Scientist: The target is a bacterial BrnT family toxin: MLSFAWDDRKAAANLAKHGVGFTEATEAFHDPYGVELIDDRFDYGEDRFIIIAMARNRCLTVAYAESNDAVRLISARPSTRTEQDAYFKAQG

The starting nanobody, numbered sequentially, is: QVQLVESGGGLVQPGGRLRLSCAASGFTEPIQNMQWYRQSPGTERELVAAINLVVDLIDYGDSVKGRFTISRDNAKTTVYLEMNSLKPEDTATYYCSARQPFQSYWGRGTQVTVSS

Structure prediction before any mutation:
Amino acid sequence: MLSFAWDDRKAAANLAKHGVGFTEATEAFHDPYGVELIDDRFDYGEDRFIIIAMARNRCLTVAYAESNDAVRLISARPSTRTEQDAYFKAQG
Amino acid sequence: QVQLVESGGGLVQPGGRLRLSCAASGFTEPIQNMQWYRQSPGTERELVAAINLVVDLIDYGDSVKGRFTISRDNAKTTVYLEMNSLKPEDTATYYCSARQPFQSYWGRGTQVTVSS
């Protein structure tokens, strides 16, 4: 079972900015149709990933890192149209 | 058991070409991403190229764009890295990696040396 971690201040900022709580974002990680991408936009000093997946009734794009057997949430937002298209393409 | 086996590394002169292969075996669940990383002594690992095998999205590190090409076979069990216009700066150990959701697997690496 996945463990999740995050900075509470970043979670509050993310909710204010994007309308997505990190608790909702964790549901994306249980979508068997989720599309994971490597996040290489910067040199983060750690491996980072993005998942495009359904949480509740909407498609979210969630940035995260992995450390010590936990998924650390970095940001979450509603997916763009291009990201949604990728998600639904995976379904055939 | 799960295994990633790289091949195709070697010594090549500047301006030369190499093709790396990574064969995946022993996976009981679908692999979603396969990628190539490289690392030189004293540096951090750098993403070279990645392919999402489900949606065919491809990405390249800035330093190799236009020179390297990632591809895969039809069975999605082998990925390739075609490396053209090689430079001394490309000298590194190249590692194949695979992701199933939320788990990474790594090969042992293959050495690429670009030198006169």

Colleague: Nothing here is measured; all structures and outcomes are computed predictions.

Scientist: Is Gln32→Tyr + Phe102→Tyr an improvement over the starting reference?

Colleague: No, it's a predicted step backward. In CDR1, Gln32 hydrogen-bonds to the target's Gly34 and Glu36 backbone, whereas tyrosine only grazes Pro32 and Gly34. In CDR3, Tyr102 keeps phenylalanine's contacts with the target's Leu2, Phe29, Ile51 and Tyr64. The lost bonds may explain the drop, though a hydroxyl in that hydrophobic patch could also hurt.

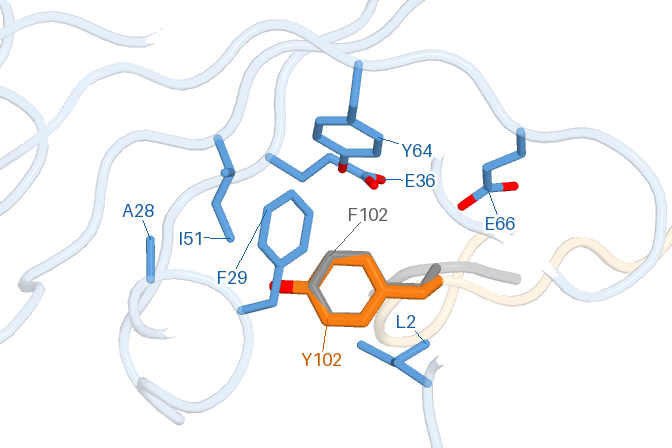
Phe102→Tyr near the target's Leu2, Phe29, Ile51 and Tyr64, with the old side chain gray, the new orange and target residues blue. Each close-up shows one of several predicted models, with close polar atoms joined by dashes; a bond that most other predictions lack is treated as absent in the text.

Scientist: If Phe102→Ile + Gln103→Glu were the only difference from the reference, would binding stay the same?

Colleague: No, it's predicted to decrease. Ile102 gains a backbone hydrogen bond to the target's Glu36 but loses Ile51, perhaps filling the patch less well than a ring. Position 103 stops brushing the target's Glu66, and our Gln32 no longer rests against Glu36.

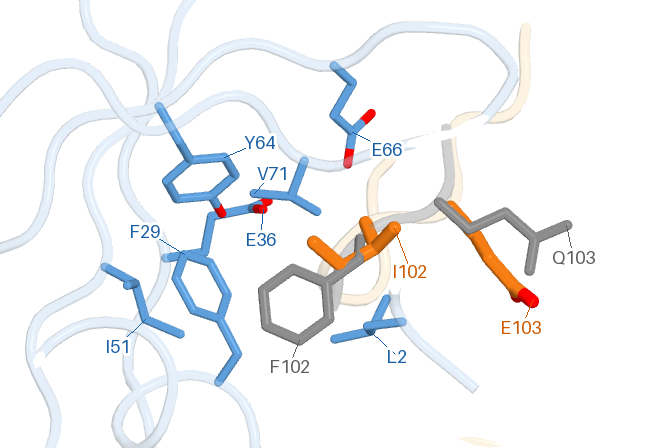
Phe102→Ile + Gln103→Glu near the target's Phe29, Glu36, Ile51 and Glu66.

Scientist: After Asn52→Leu + Asp59→Ser, does binding go down?

Colleague: Yes, sharply in the prediction, with no reliable docking. Both edits are in CDR2. Serine removes a negative charge near the target's Asp40, but leucine's side chain cannot replace Asn52's hydrogen bond to the target's Glu36 backbone, a plausible cost.

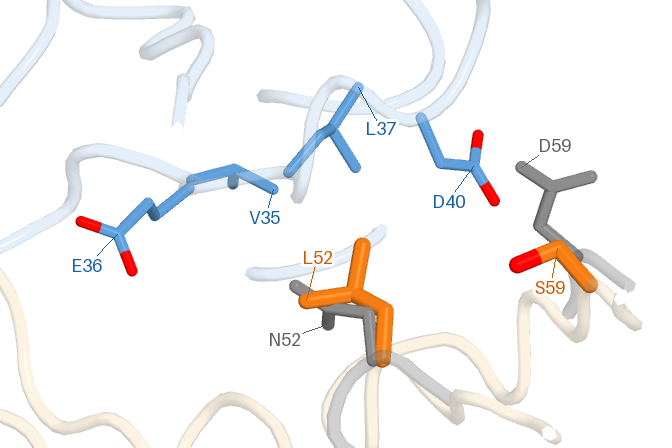
Asn52→Leu + Asp59→Ser near the target's Glu36, Leu37 and Asp40.

Scientist: Does Asn33→Phe + Asp59→Ser improve on the reference?

Colleague: No, it's predicted to be far worse, with its placement uncertain. Asn33 in CDR1 also bonds to the target's Glu36 backbone, where a bulky, nonpolar ring may not fit. Since this variant and the previous one share Ser59, I can't blame the asparagine losses alone.

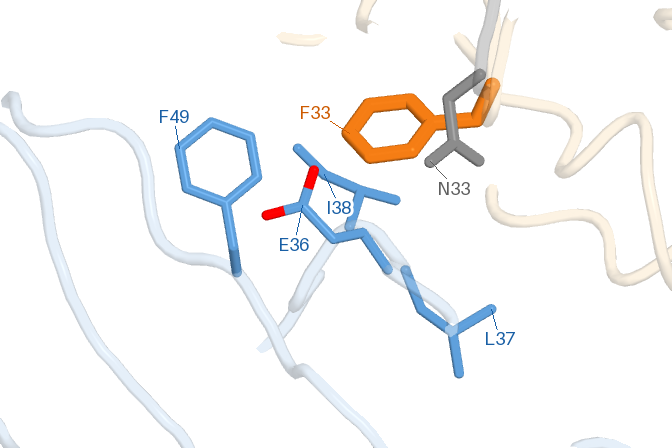
Asn33→Phe near the target's Glu36, Leu37, Ile38 and Phe49.

Scientist: Would Asn33→Thr + Phe102→His leave binding unchanged?

Colleague: No, it's expected to fall. Thr33 keeps the backbone bond and adds contact with the target's Ile38. His102 gains a backbone hydrogen bond to the target's Glu66 but loses Ile51, so a smaller, more polar ring may suit that patch poorly.

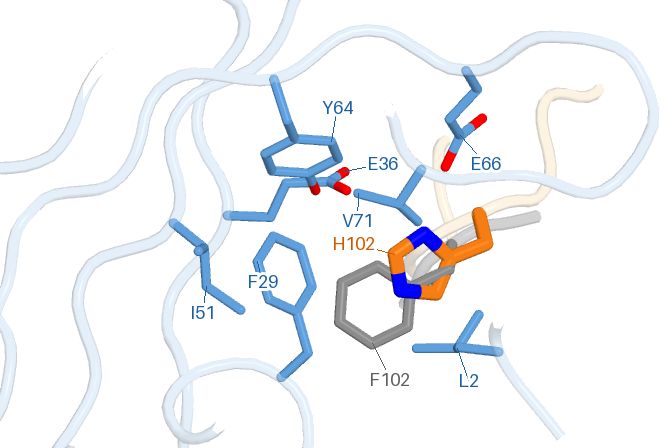
Phe102→His near the target's Phe29, Ile51, Tyr64 and Glu66.

Scientist: With Val54→Arg + Val55→Ile, does binding drop?

Colleague: No, predicted binding rises, and this becomes the reference. Both CDR2 positions still touch the target's Ala90, and Arg54 adds hydrogen bonds to the backbone of its Tyr33 and Gly34. Arginine's reach and donor groups may outweigh the lost contacts of our residues 32 and 55 with the target's Val35, although neither edit is isolated.

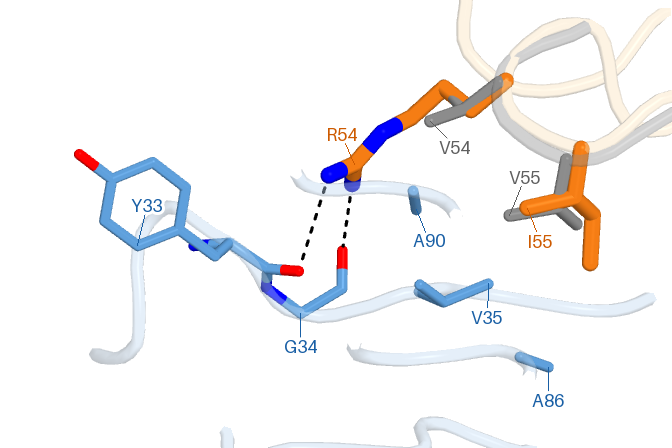
Val54→Arg + Val55→Ile near the target's Tyr33, Gly34, Val35 and Ala90.

Scientist: Is Pro101→Glu + Gln103→Glu better than that reference?

Colleague: Yes, it's a predicted improvement, and both CDR3 edits carry forward. Pro101 has no lasting contact, Glu101 just skims the target's Leu2, and Glu103 trades a faint touch on Glu66 for a like-charge neighbor, Asp69. That hardly explains the gain. Perhaps the loop resettles: our Ser104 now hydrogen-bonds to Glu66. Elsewhere, our Gln32 regains Val35 and Leu47 meets Ile38, while Arg54 leaves Ala90.

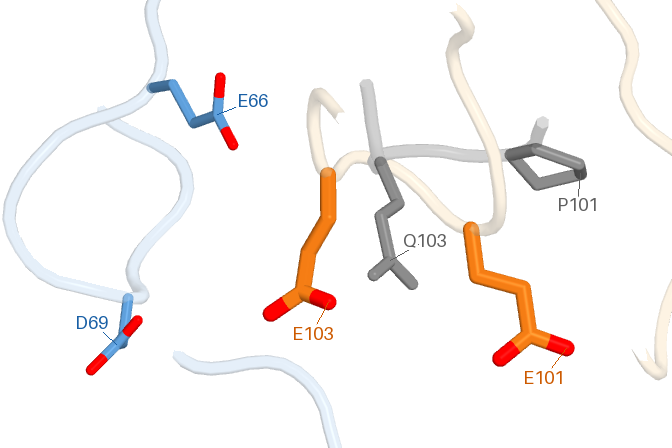
Pro101→Glu + Gln103→Glu with the target's Glu66 and Asp69.

Scientist: Would binding hold steady with Glu103→Gln + Ser104→Arg?

Colleague: No, the model predicts a steep decrease and cannot settle the complex. Glutamine removes the like charge near the target's Asp69, and arginine might seem to suit Glu66. But little Ser104 already bonds to Glu66, and a long replacement may disrupt that fit.

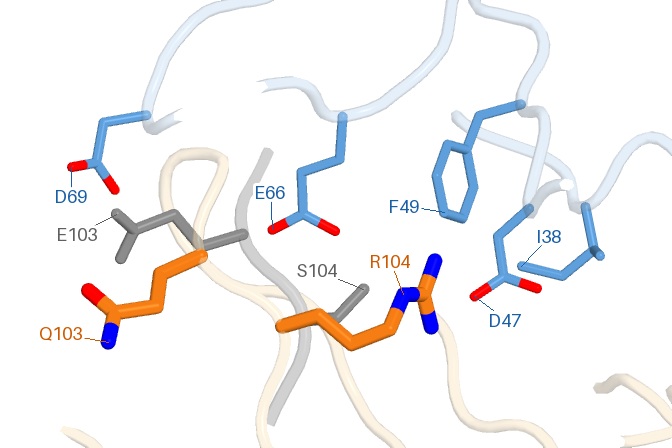
Glu103→Gln + Ser104→Arg overlaid on the reference pose, near the target's Phe49, Glu66 and Asp69.

Scientist: Does Gln35→Tyr + Ser104→Arg weaken binding?

Colleague: Yes, greatly, by prediction, leaving no trustworthy arrangement. Gln35 in CDR1 lies against the target's Ile38, where tyrosine could be too large. Ser104 is also replaced again, so the causes are entangled.

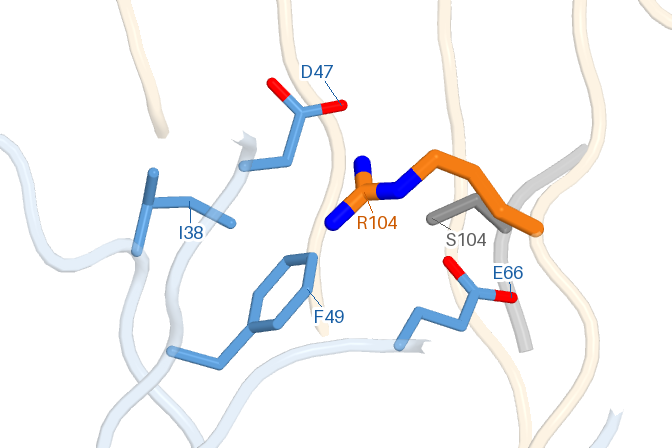
Ser104→Arg overlaid on the reference pose, near the target's Ile38, Asp47, Phe49 and Glu66.

Scientist: Is Arg54→Val + Ile55→Val an improvement?

Colleague: No, it's a large predicted setback, with docking unresolved. Valine cannot make Arg54's bonds to the target's Tyr33 and Gly34, and offers Ala90 less bulk than Ile55. These are the starting residues, so the CDR3 glutamates' benefit seems to depend on the edited CDR2.

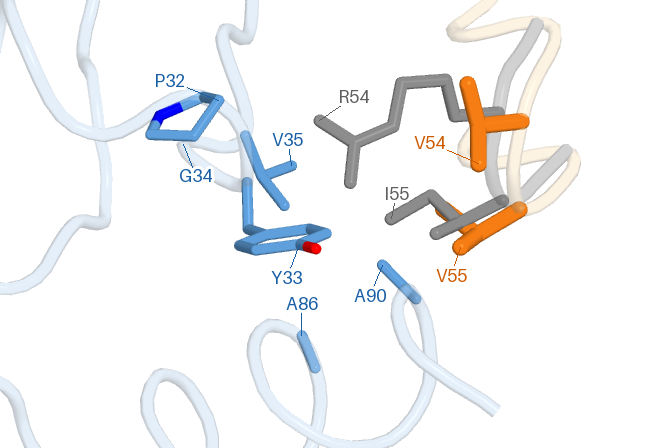
Arg54→Val + Ile55→Val overlaid on the reference pose, near the target's Tyr33, Gly34 and Ala90.

Scientist: Would Gln35→Val + Phe102→Asn bind the same as the reference?

Colleague: No, modelled binding falls a long way, and the orientation is unclear. Valine may be too short to reach the target's Ile38, while small, polar asparagine seems a poor substitute for the ring among its Leu2, Phe29, Ile51 and Tyr64.

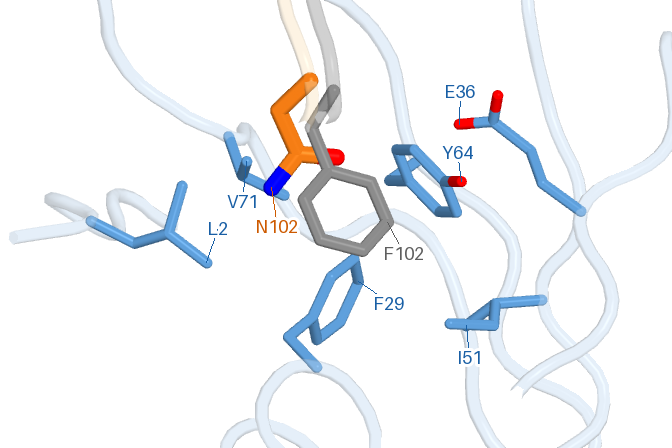
Phe102→Asn overlaid on the reference pose, near the target's Leu2, Phe29, Ile51 and Tyr64.

Scientist: After Asn33→Asp + Phe102→Met, does binding decline?

Colleague: Yes, heavily in the model, which finds no convincing fit. Aspartate swaps Asn33's hydrogen-bond donor for a negative charge beside the target's Glu36. Methionine stays hydrophobic but lacks Phe102's flat, rigid shape. Either could be responsible.

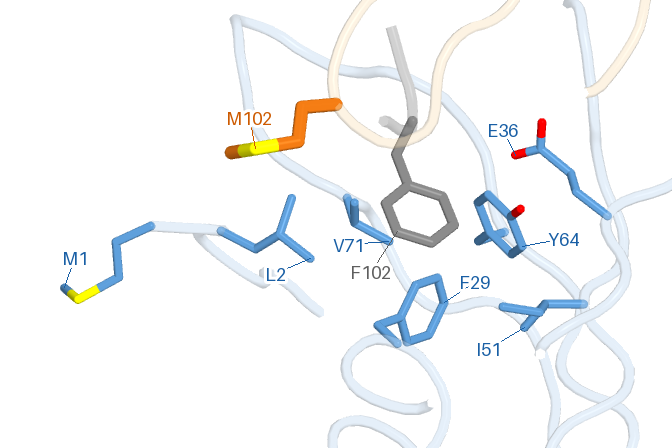
Phe102→Met overlaid on the reference pose, near the target's Leu2, Phe29, Ile51 and Tyr64.

Scientist: Does Arg99→Ala + Ser104→Arg beat the reference?

Colleague: No, it's predicted to be much worse, without a dependable placement. Arg99 in CDR3 forms salt bridges with the target's Glu36 and Glu66 and leans on Phe49. Alanine can't supply those bridges, and arginine at 104 apparently doesn't compensate.

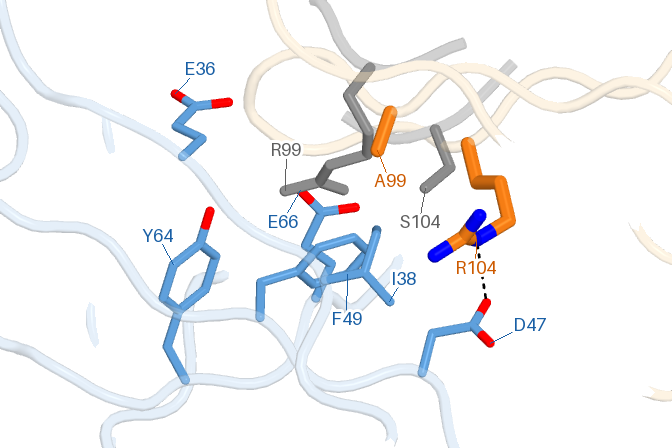
Arg99→Ala + Ser104→Arg near the target's Glu36, Phe49 and Glu66.

Scientist: With Arg54→Ile + Ser104→Arg, would binding remain level?

Colleague: No, a large decrease is predicted, and the docking is doubtful. Isoleucine's side chain cannot bond to the target's Tyr33 and Gly34 backbone. Every variant containing Arg104 fares badly, making it suspect, though it never appears alone.

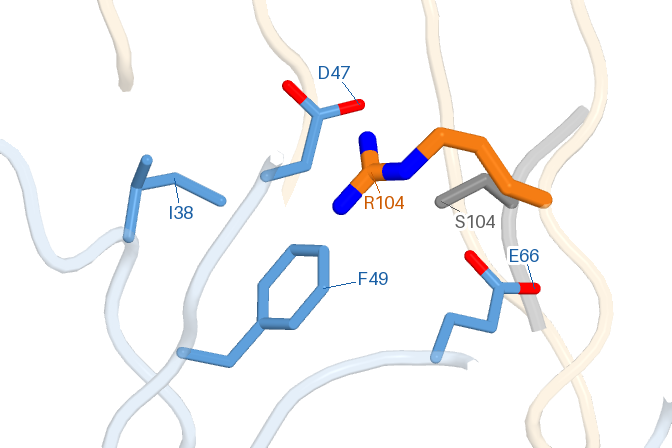
Ser104→Arg overlaid on the reference pose, near the target's Asp47, Phe49 and Glu66.

Scientist: Does binding go down with Ile55→Lys + Glu101→Asp?

Colleague: Yes, it's expected to plunge, with no clear binding mode. Lysine brings a charge to Ile55's nonpolar contact with the target's Ala90. Aspartate shortens a residue that hardly reaches the target's Leu2, though it might alter the loop's shape.

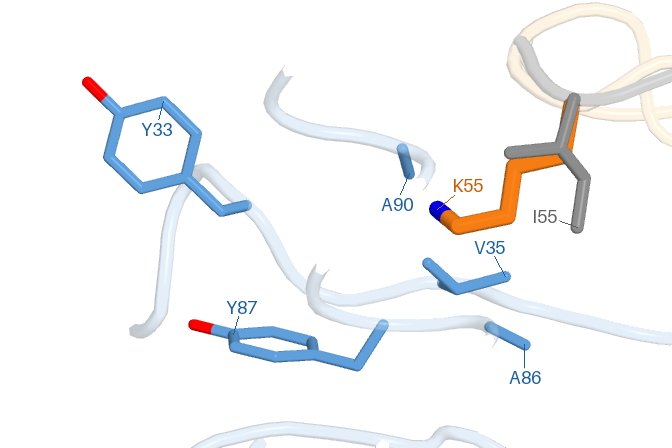
Ile55→Lys overlaid on the reference pose, near the target's Val35, Ala86 and Ala90.

Scientist: Is Arg54→His + Ser104→Tyr an improvement?

Colleague: No, it's a big predicted step backward, and the model can't place it securely. Histidine probably lacks arginine's reach toward the target's Tyr33 and Gly34, while tyrosine may crowd Ser104's spot beside the target's Glu66.

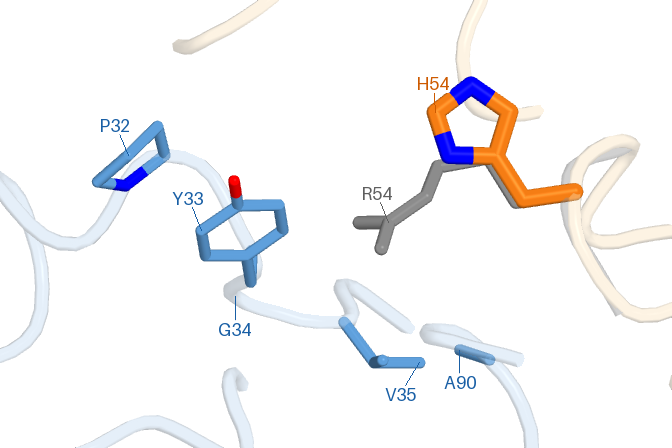
Arg54→His overlaid on the reference pose, near the target's Pro32, Tyr33 and Gly34.

Scientist: Which design is best overall?

Colleague: The one carrying Val54→Arg + Val55→Ile + Pro101→Glu + Gln103→Glu. It has a confidently modelled interface and is predicted to bind far better than the start: QVQLVESGGGLVQPGGRLRLSCAASGFTEPIQNMQWYRQSPGTERELVAAINLRIDLIDYGDSVKGRFTISRDNAKTTVYLEMNSLKPEDTATYYCSARQEFESYWGRGTQVTVSS

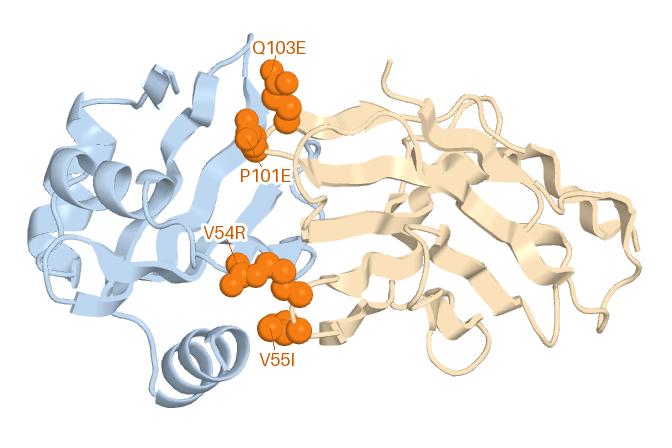
The final complex, with the target pale blue, the binder pale orange and side chains differing from the start as orange spheres.

Scientist: What does this target want from a binder?

Colleague: The predictions favor hydrogen bonds along its exposed backbone: our Gln32, Asn33 and Asn52 to its Glu36, and a long donor, Arg54, to its Tyr33 and Gly34. They favor Arg99 bridging its Glu36 and Glu66, with a small, polar Ser104 beside Glu66. For nonpolar contact, they favor Phe102 among its Leu2, Phe29, Ile51 and Tyr64, and Ile55 against its Ala90. The glutamates at our 101 and 103 help as a pair alongside the edited CDR2, for unclear reasons.

They disfavor variants that remove those donors, replace Phe102, enlarge Ser104 or put a charge at 55, and adding positive charge near acidic residues is no sure gain. Because the edits come in pairs, each single-position preference remains an inference.